Our target was a bacterial toxin of the RelE/StbE family, an mRNA interferase from a type II toxin-antitoxin system.

Target sequence: MKAYEIQLSTRAKKQLKKLNPQIRDNIIPEIQKLATERFPNQFKHLTKHITADYRLRIGDYRVLYDVYDEDKVVLILVVGHRRDVYR

The binder was a nanobody, starting from this sequence: QVQLQESGGGLVQPGGSLRLSCAASGRTSRIKSMGWFRQAPGKGREFVASILWSKGIADYTDSVKGRFTISRDNAKNTMYLQMNNLKPEDTATYYCARGRYYGDTISLSDVDHWGQGTQVTVSS

Backbone model:
């Protein structure tokens, strides 16, 4: 199976830049793993969230994303602390 | 190949409204993002608004927030820009743009197809 391309929204790019570097260094590799496994064990399908279809849990942090299987793209929409990311 | 056709421009008084349309036609891959740019005489093209096609998530330049609304009709492959409370500084040629990437916004360098443009003039 070919790897998916990881694309980031403008919002997600800004959120990653604002993270503490140690937290960002933990999150970026997990985002990159979505290229070869778009639905890992720590994912969840978000049925009530209007902005994103899926989330990836990394400790207290969340990555909200969509998947475009026909184009083999994972779009990262939001990155942030679990208390903030669903708003 | 891909064709983008704008319509809905015209002459309007300050405070007035116009609705622009952009129909995408031809043999097309899946639409990812689309948007509107504008160009006043003697200036470069500037971003106005964009929409992530699958989700309808929009982005706007600050000067049009609250006045302009971008939307799309997936069944007709058509994007719209509702422009309310128009001001003389909105006078420009408005271009429909198709973006190369998925995303909530479109950088000028990431536009892969342009429309021919439609003139919007806001004058007394």
């Amino acid at each position: 199976m070919k790897a998916y391309e990881i694309q980031l929204s403008t919002r997600a790019k800004k959120q990653l830049k604002k993270l503490n570097p140690q937290i960002r260094d933990n999150i970026i590799p997990e985002i990159q793993k979505l290229a070869t496994e778009r639905f890992p064990n720590q994912f969840k399908h978000l049925t009530k969230h209007i902005t994103a279809d899926y989330r990836l849990r990394i400790g207290d942090y969340r990555v909200l994303y969509d998947v475009y299987d026909e184009d083999k793209v994972v779009l990262i929409l939001v990155v942030g602390h679990r208390r903030d990311v669903y708003r | 190949q891909v064709q983008l056709q704008e319509s809905g421009g015209g002459l309007v008084q300050p405070g007035g409204s116009l609705r622009l349309s952009c129909a995408a036609s031809g043999r097309t891959s899946r639409i990812k993002s689309m948007g509107w740019f504008r160009q006043a005489p003697g200036k470069g093209r500037e971003f106005v608004a964009s929409i992530l096609w699958s989700k309808g998530i929009a982005d706007y330049t600050d000067s049009v927030k609250g006045r302009f609304t971008i939307s799309r009709d997936n069944a007709k492959n058509t994007m719209y820009l509702q422009m309310n409370n128009l001001k003389p500084e909105d006078t420009a040629t408005y271009y429909c743009a198709r973006g190369r990437y998925y995303g909530d916004t479109i950088s000028l360098s990431d536009v892969d197809h342009w429309g021919q443009g439609t003139q919007v003039t806001v004058s007394s």

The site covered strand residues including Glu5, Gln7, Asp53, Asp66, Tyr68, Leu75 and Leu77, the loop from His49 to Ala52, and helical residues including Thr10, Glu70 and Asp71. Numbering runs sequentially along each chain, with no antibody scheme. Every structure and outcome here was a computed prediction, untested by experiment.

Each mutation I name was in the binder, and each mutant was compared with its parent, the best design so far.

## Mutant 1

Within the binder, changing aspartate 104 to arginine decreased predicted affinity. In CDR3, the aspartate had hydrogen-bonded to the backbone of target Thr10. The mutant could not be placed reliably; perhaps a long, positive side chain was unwelcome near target Arg11. We kept the parent.

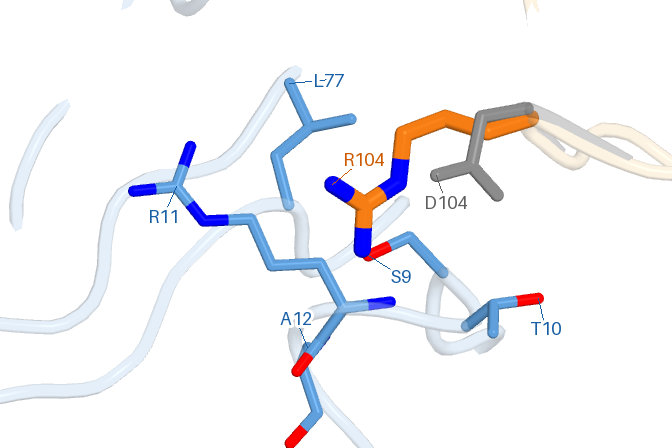
Aspartate 104 (gray) to arginine (orange), laid onto the parent's pose near target Ser9, Thr10 and Arg11 (blue). These views use one predicted model apiece and draw its polar contacts as dashes; only those that persist from model to model count as bonds in the text.

## Mutant 2

Modelled binding with tyrosine 102 to tryptophan worsened. This CDR3 tyrosine had nestled against target Tyr68, Asp71, Val73 and Leu75, hydrogen-bonding to Asp71 and, through its backbone, to Gln7. Tryptophan gave no trustworthy pose, possibly because it was too bulky, so tyrosine stayed.

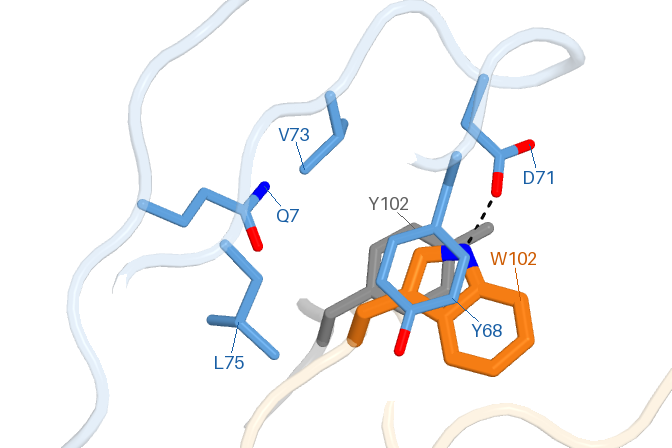
Tyrosine 102 to tryptophan, among target Gln7, Tyr68, Asp71, Val73 and Leu75.

## Mutant 3

Introducing leucine 52 to valine, isoleucine 57 to aspartate and glycine 103 to leucine brought a decline in predicted binding. In CDR2, Leu52 had rested on target Leu75 and Ile57 had grazed Thr51; Gly103 had just brushed Leu75. With the pose uncertain and the mutations combined, none could be singled out, and all were dropped.

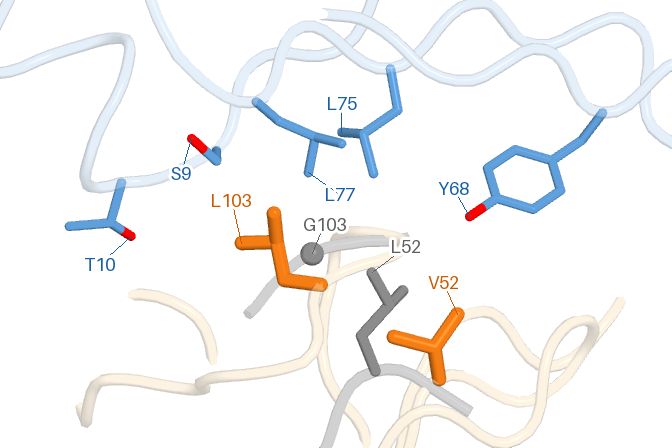
Leucine 52 to valine and glycine 103 to leucine, near target Ser9, Leu75 and Leu77.

## Mutant 4

Predicted affinity for the variant with serine 54 to arginine, lysine 55 to arginine and tyrosine 101 to lysine went up. In CDR2, Arg54 traded serine's hydrogen bond to target Tyr68 for salt bridges with Asp53 and Asp66, while still leaning on Tyr68. Arg55 kept lysine's bridges to those aspartates, hydrogen-bonded to the His49 and Ile50 backbone, and lay against Thr51 and Ala52. Lys101, like the tyrosine, touched target Gln7.

Arginine's broad charged tip plausibly suited this acidic patch, though the credit belonged to the set. This became the parent.

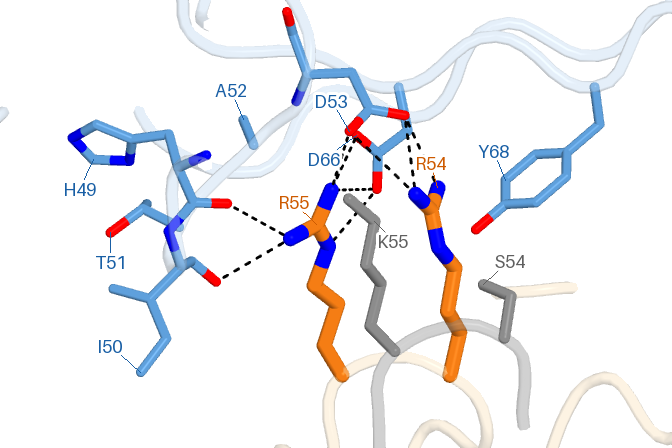
Serine 54 and lysine 55 to arginine, beside target His49 to Asp53, Asp66 and Tyr68.

## Mutant 5

Changing lysine 32 to arginine, arginine 55 to lysine and lysine 101 to histidine sharply decreased predicted affinity. In the parent, Lys32 of CDR1 had paired with target Asp71, Arg55 had held the loop and aspartates, and Lys101 had touched Gln7. No dependable pose emerged to tell us which change mattered, and we kept none.

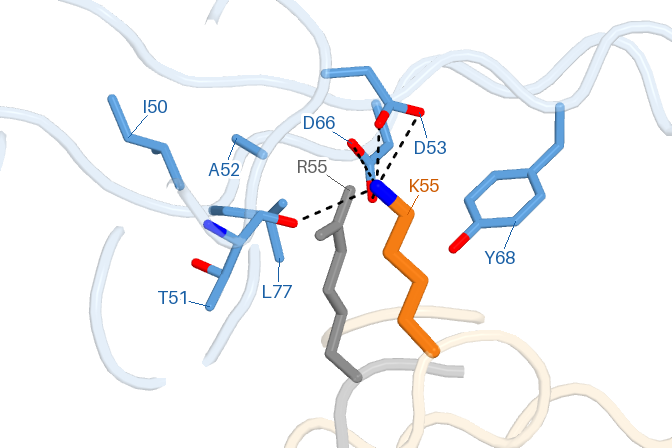
Arginine 55 to lysine, near target Ile50, Thr51, Asp53 and Asp66.

## Mutant 6

Predicted binding with leucine 52 to methionine improved. Leucine had met only target Leu75, whereas methionine also reached Ser9 and Leu77. Its longer, flexible chain probably fitted this largely hydrophobic surface better, although binder Arg55 lost its hydrogen bond to His49. Met52 was carried forward.

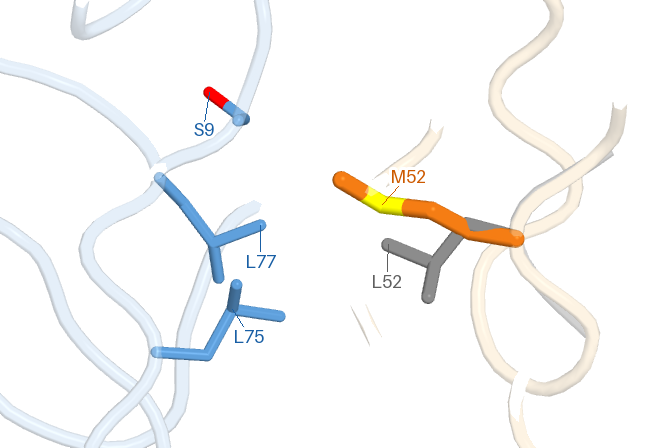
Leucine 52 to methionine, with target Ser9, Leu75 and Leu77.

## Mutant 7

Introducing aspartate 104 to tyrosine gave a decline in modelled binding. The ring settled against target Ser9, abandoning aspartate's hydrogen bonds to Thr10, and binder Lys101 lost the salt bridge it made in the parent with target Glu5. Packing apparently could not replace those polar contacts, so the parent stood.

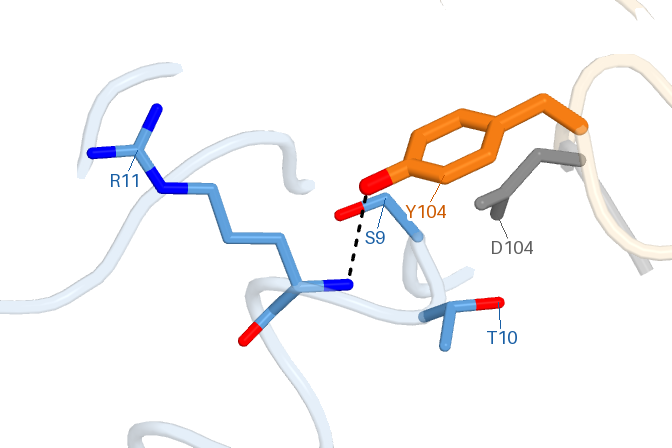
Aspartate 104 to tyrosine, near target Ser9, Thr10 and Arg11.

## Mutant 8

Predicted affinity for the serine 107 to glycine variant stayed about the same. Neither residue made lasting contact with the target from this CDR3 position, which probably explained the indifference. Serine remained.

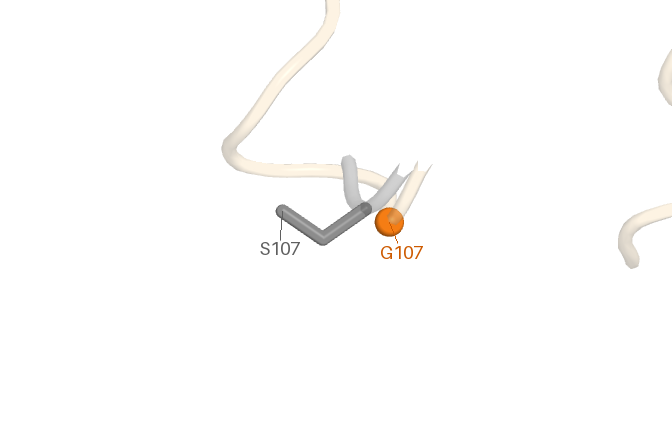
Serine 107 to glycine, with no target residue close enough to draw.

## Mutant 9

Within the binder, changing arginine 54 to serine, lysine 101 to tyrosine and aspartate 104 to threonine greatly decreased predicted affinity. Ser54 hydrogen-bonded to target Tyr68 but gave up Asp53 and Asp66. Tyr101 kept Gln7 but lost Glu5, and Thr104 bonded to Thr10 but no longer to its backbone. Binder Lys32 also parted from Asp71, and Met52 from Ser9. The combined loss of charge pairing was a plausible cause, and we discarded the set.

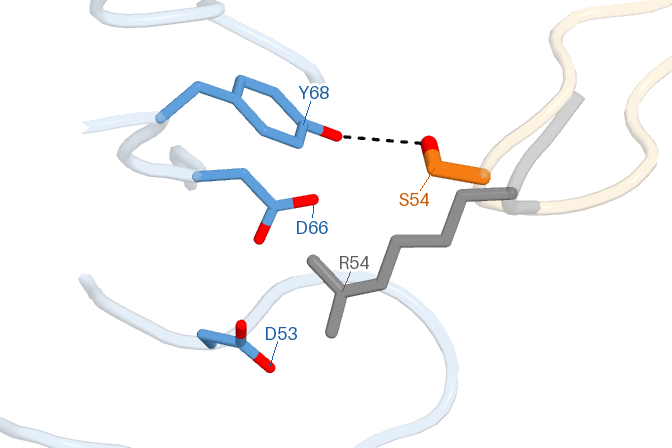
Arginine 54 to serine, with target Asp53, Asp66 and Tyr68.

## Mutant 10

Modelled binding with arginine 54 to lysine worsened. Lysine kept target Asp53 and Tyr68 but missed Asp66. Elsewhere, binder Arg55 regained His49 while Lys101 lost Glu5. Positive charge alone seemed insufficient: arginine's wider guanidinium group could span the aspartates, and we retained it.

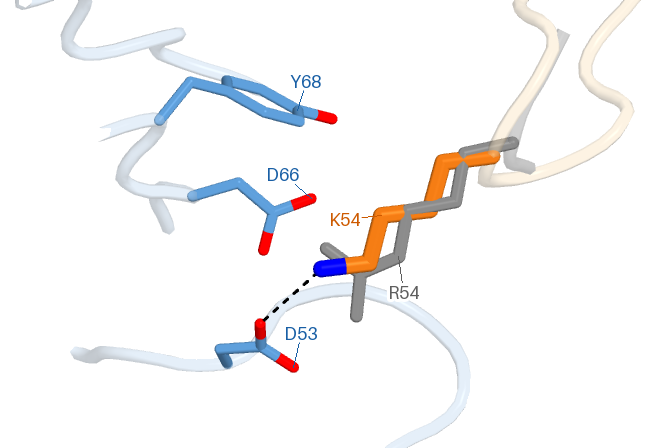
Arginine 54 to lysine, with target Asp53, Asp66 and Tyr68.

## Mutant 11

Introducing tyrosine 102 to phenylalanine produced no real shift in predicted binding. The ring's packing and the backbone bond to target Gln7 survived. The hydrogen bond to Asp71 disappeared, while binder Arg30 picked up a salt bridge there. The hydroxyl therefore looked dispensable, but without a gain, tyrosine stayed.

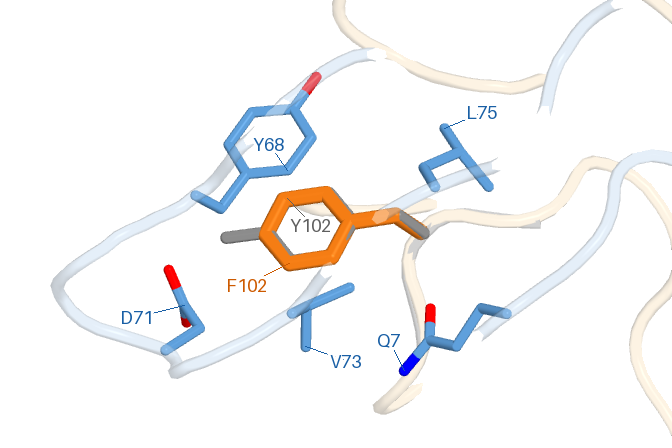
Tyrosine 102 to phenylalanine, among target Gln7, Tyr68, Asp71, Val73 and Leu75.

## Mutant 12

Predicted affinity for the isoleucine 57 to tyrosine variant stayed roughly level. Isoleucine had only skimmed target Leu77; tyrosine lay against it and hydrogen-bonded to the Thr51 backbone. Why these added contacts brought no benefit was unclear, and we kept isoleucine.

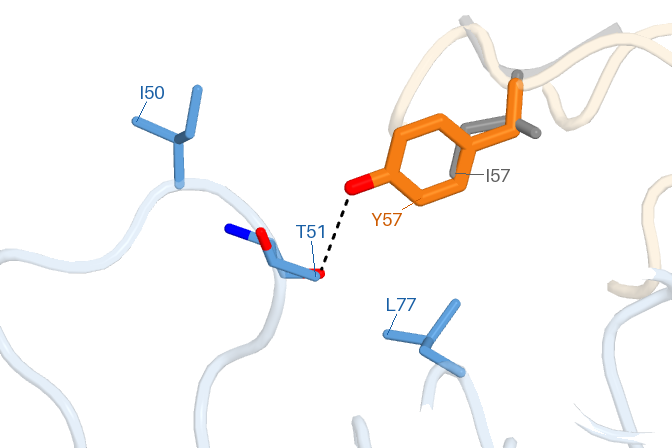
Isoleucine 57 to tyrosine, near target Ile50, Thr51 and Leu77.

## Mutant 13

Changing aspartate 104 to glutamine increased predicted affinity. Glutamine preserved the hydrogen bonds to target Thr10, including its backbone, but packed less against it. Binder Arg55 regained His49, while Met52 lost Leu77 and Thr105 lost its bond to Thr10.

These contacts did not clearly explain the gain. Perhaps a neutral amide could keep the bonds at a lower cost of shedding water than a carboxylate. This became the parent.

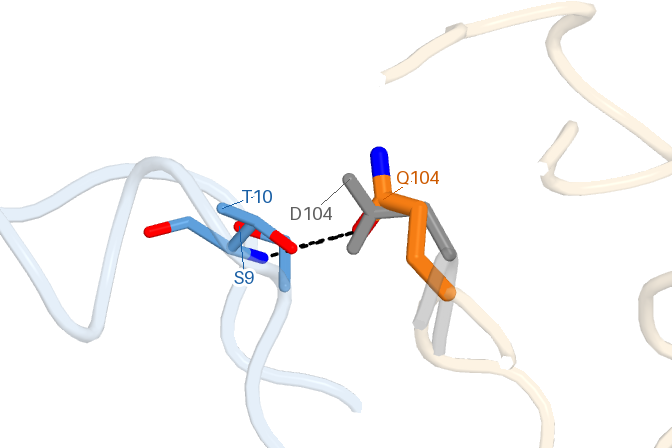
Aspartate 104 to glutamine, with target Ser9 and Thr10.

## Mutant 14

Modelled binding with lysine 101 to tyrosine held about steady. Tyrosine still rested on target Gln7 but lost the salt bridge to Glu5, while binder Ile106 came against Thr10. That bridge was apparently either minor or compensated for. Lysine stayed.

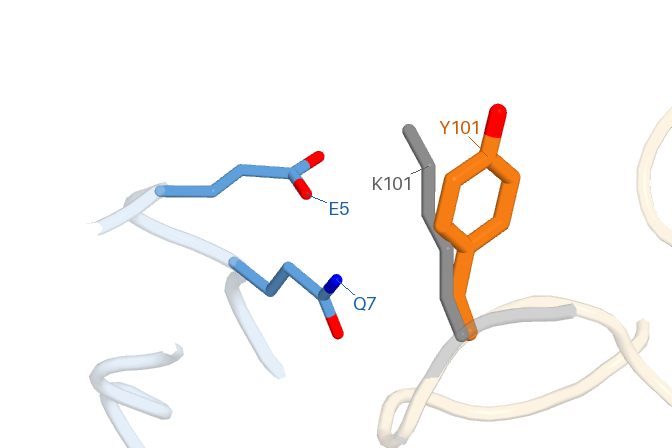
Lysine 101 to tyrosine, with target Glu5 and Gln7.

## Mutant 15

Introducing arginine 55 to valine, aspartate 59 to proline and glycine 103 to methionine brought a steep decline in predicted binding. Arg55 had engaged the target's loop and aspartates, Asp59 in CDR2 had touched Thr10, and Gly103 had sat just within reach of Gln7, Leu8 and Leu75. The mutant's pose was unresolved. Lost charge, a constrained backbone or crowding could each have contributed, and we kept the parent.

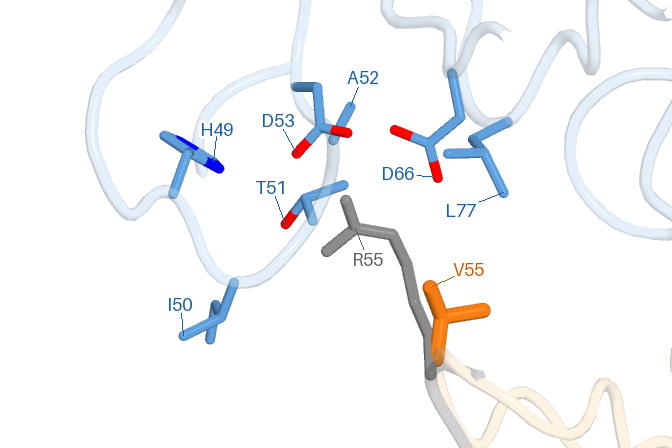
Arginine 55 to valine, laid onto the parent's pose near target His49 to Asp53 and Asp66.

## Mutant 16

Predicted affinity for the tyrosine 102 to glycine variant went down sharply. Of tyrosine's contacts, only the backbone bond to target Gln7 remained. Binder Met52 also lost Ser9 and Leu75, and Arg54 lost Asp66. New contacts from binder Ser29 and Arg30 to target Glu70 and Asp71 did not make up for this. The ring seemed to support the surrounding interface, so it stayed.

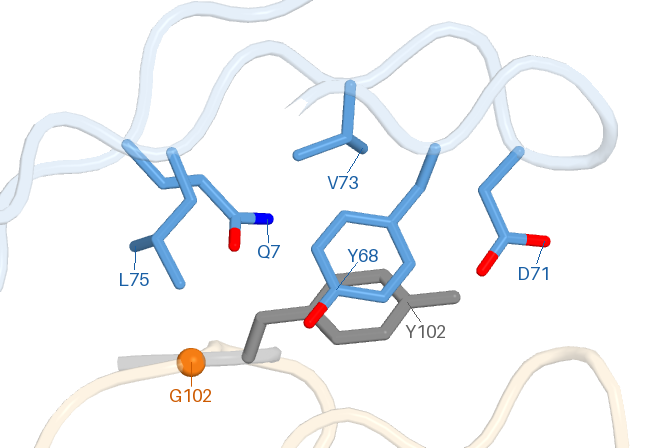
Tyrosine 102 to glycine, among target Gln7, Tyr68, Asp71, Val73 and Leu75.

## What the target wanted

The best design was mutant 13, carrying Met52, Arg54, Arg55, Lys101 and Gln104. It was predicted to bind far better than the start, with moderate confidence in its interface.

Final sequence: QVQLQESGGGLVQPGGSLRLSCAASGRTSRIKSMGWFRQAPGKGREFVASIMWRRGIADYTDSVKGRFTISRDNAKNTMYLQMNNLKPEDTATYYCARGRKYGQTISLSDVDHWGQGTQVTVSS

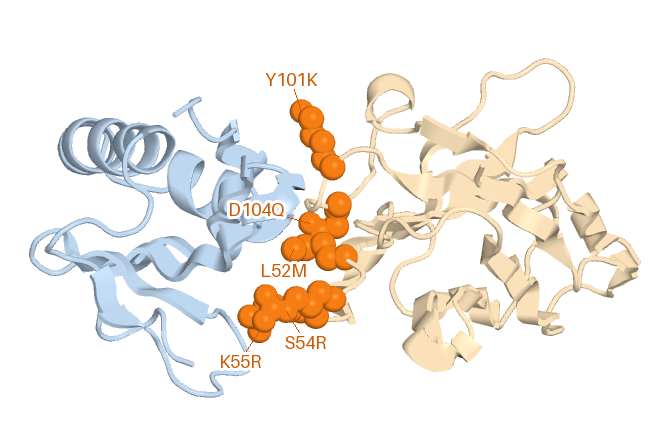
The final complex, with the target pale blue, the binder pale orange and the changed side chains as orange spheres.

The predictions favored tyrosine or phenylalanine at binder position 102, against target Tyr68, Val73 and Leu75, with a flexible hydrophobic methionine at 52 nearby. They favored arginine at 54 facing target Asp53 and Asp66, and probably at 55, although that position was never changed alone. At 104 they preferred a neutral hydrogen-bonding glutamine for target Thr10. Binder Arg30 paired with target Glu70 but was never varied, while positions 57, 101 and 107 each tolerated a substitution.

The changes to avoid, by these predictions, were tryptophan or glycine at 102, lysine at 54, and arginine or tyrosine at 104. Larger residues at Gly103 also deserved caution, though they were tried only alongside other mutations.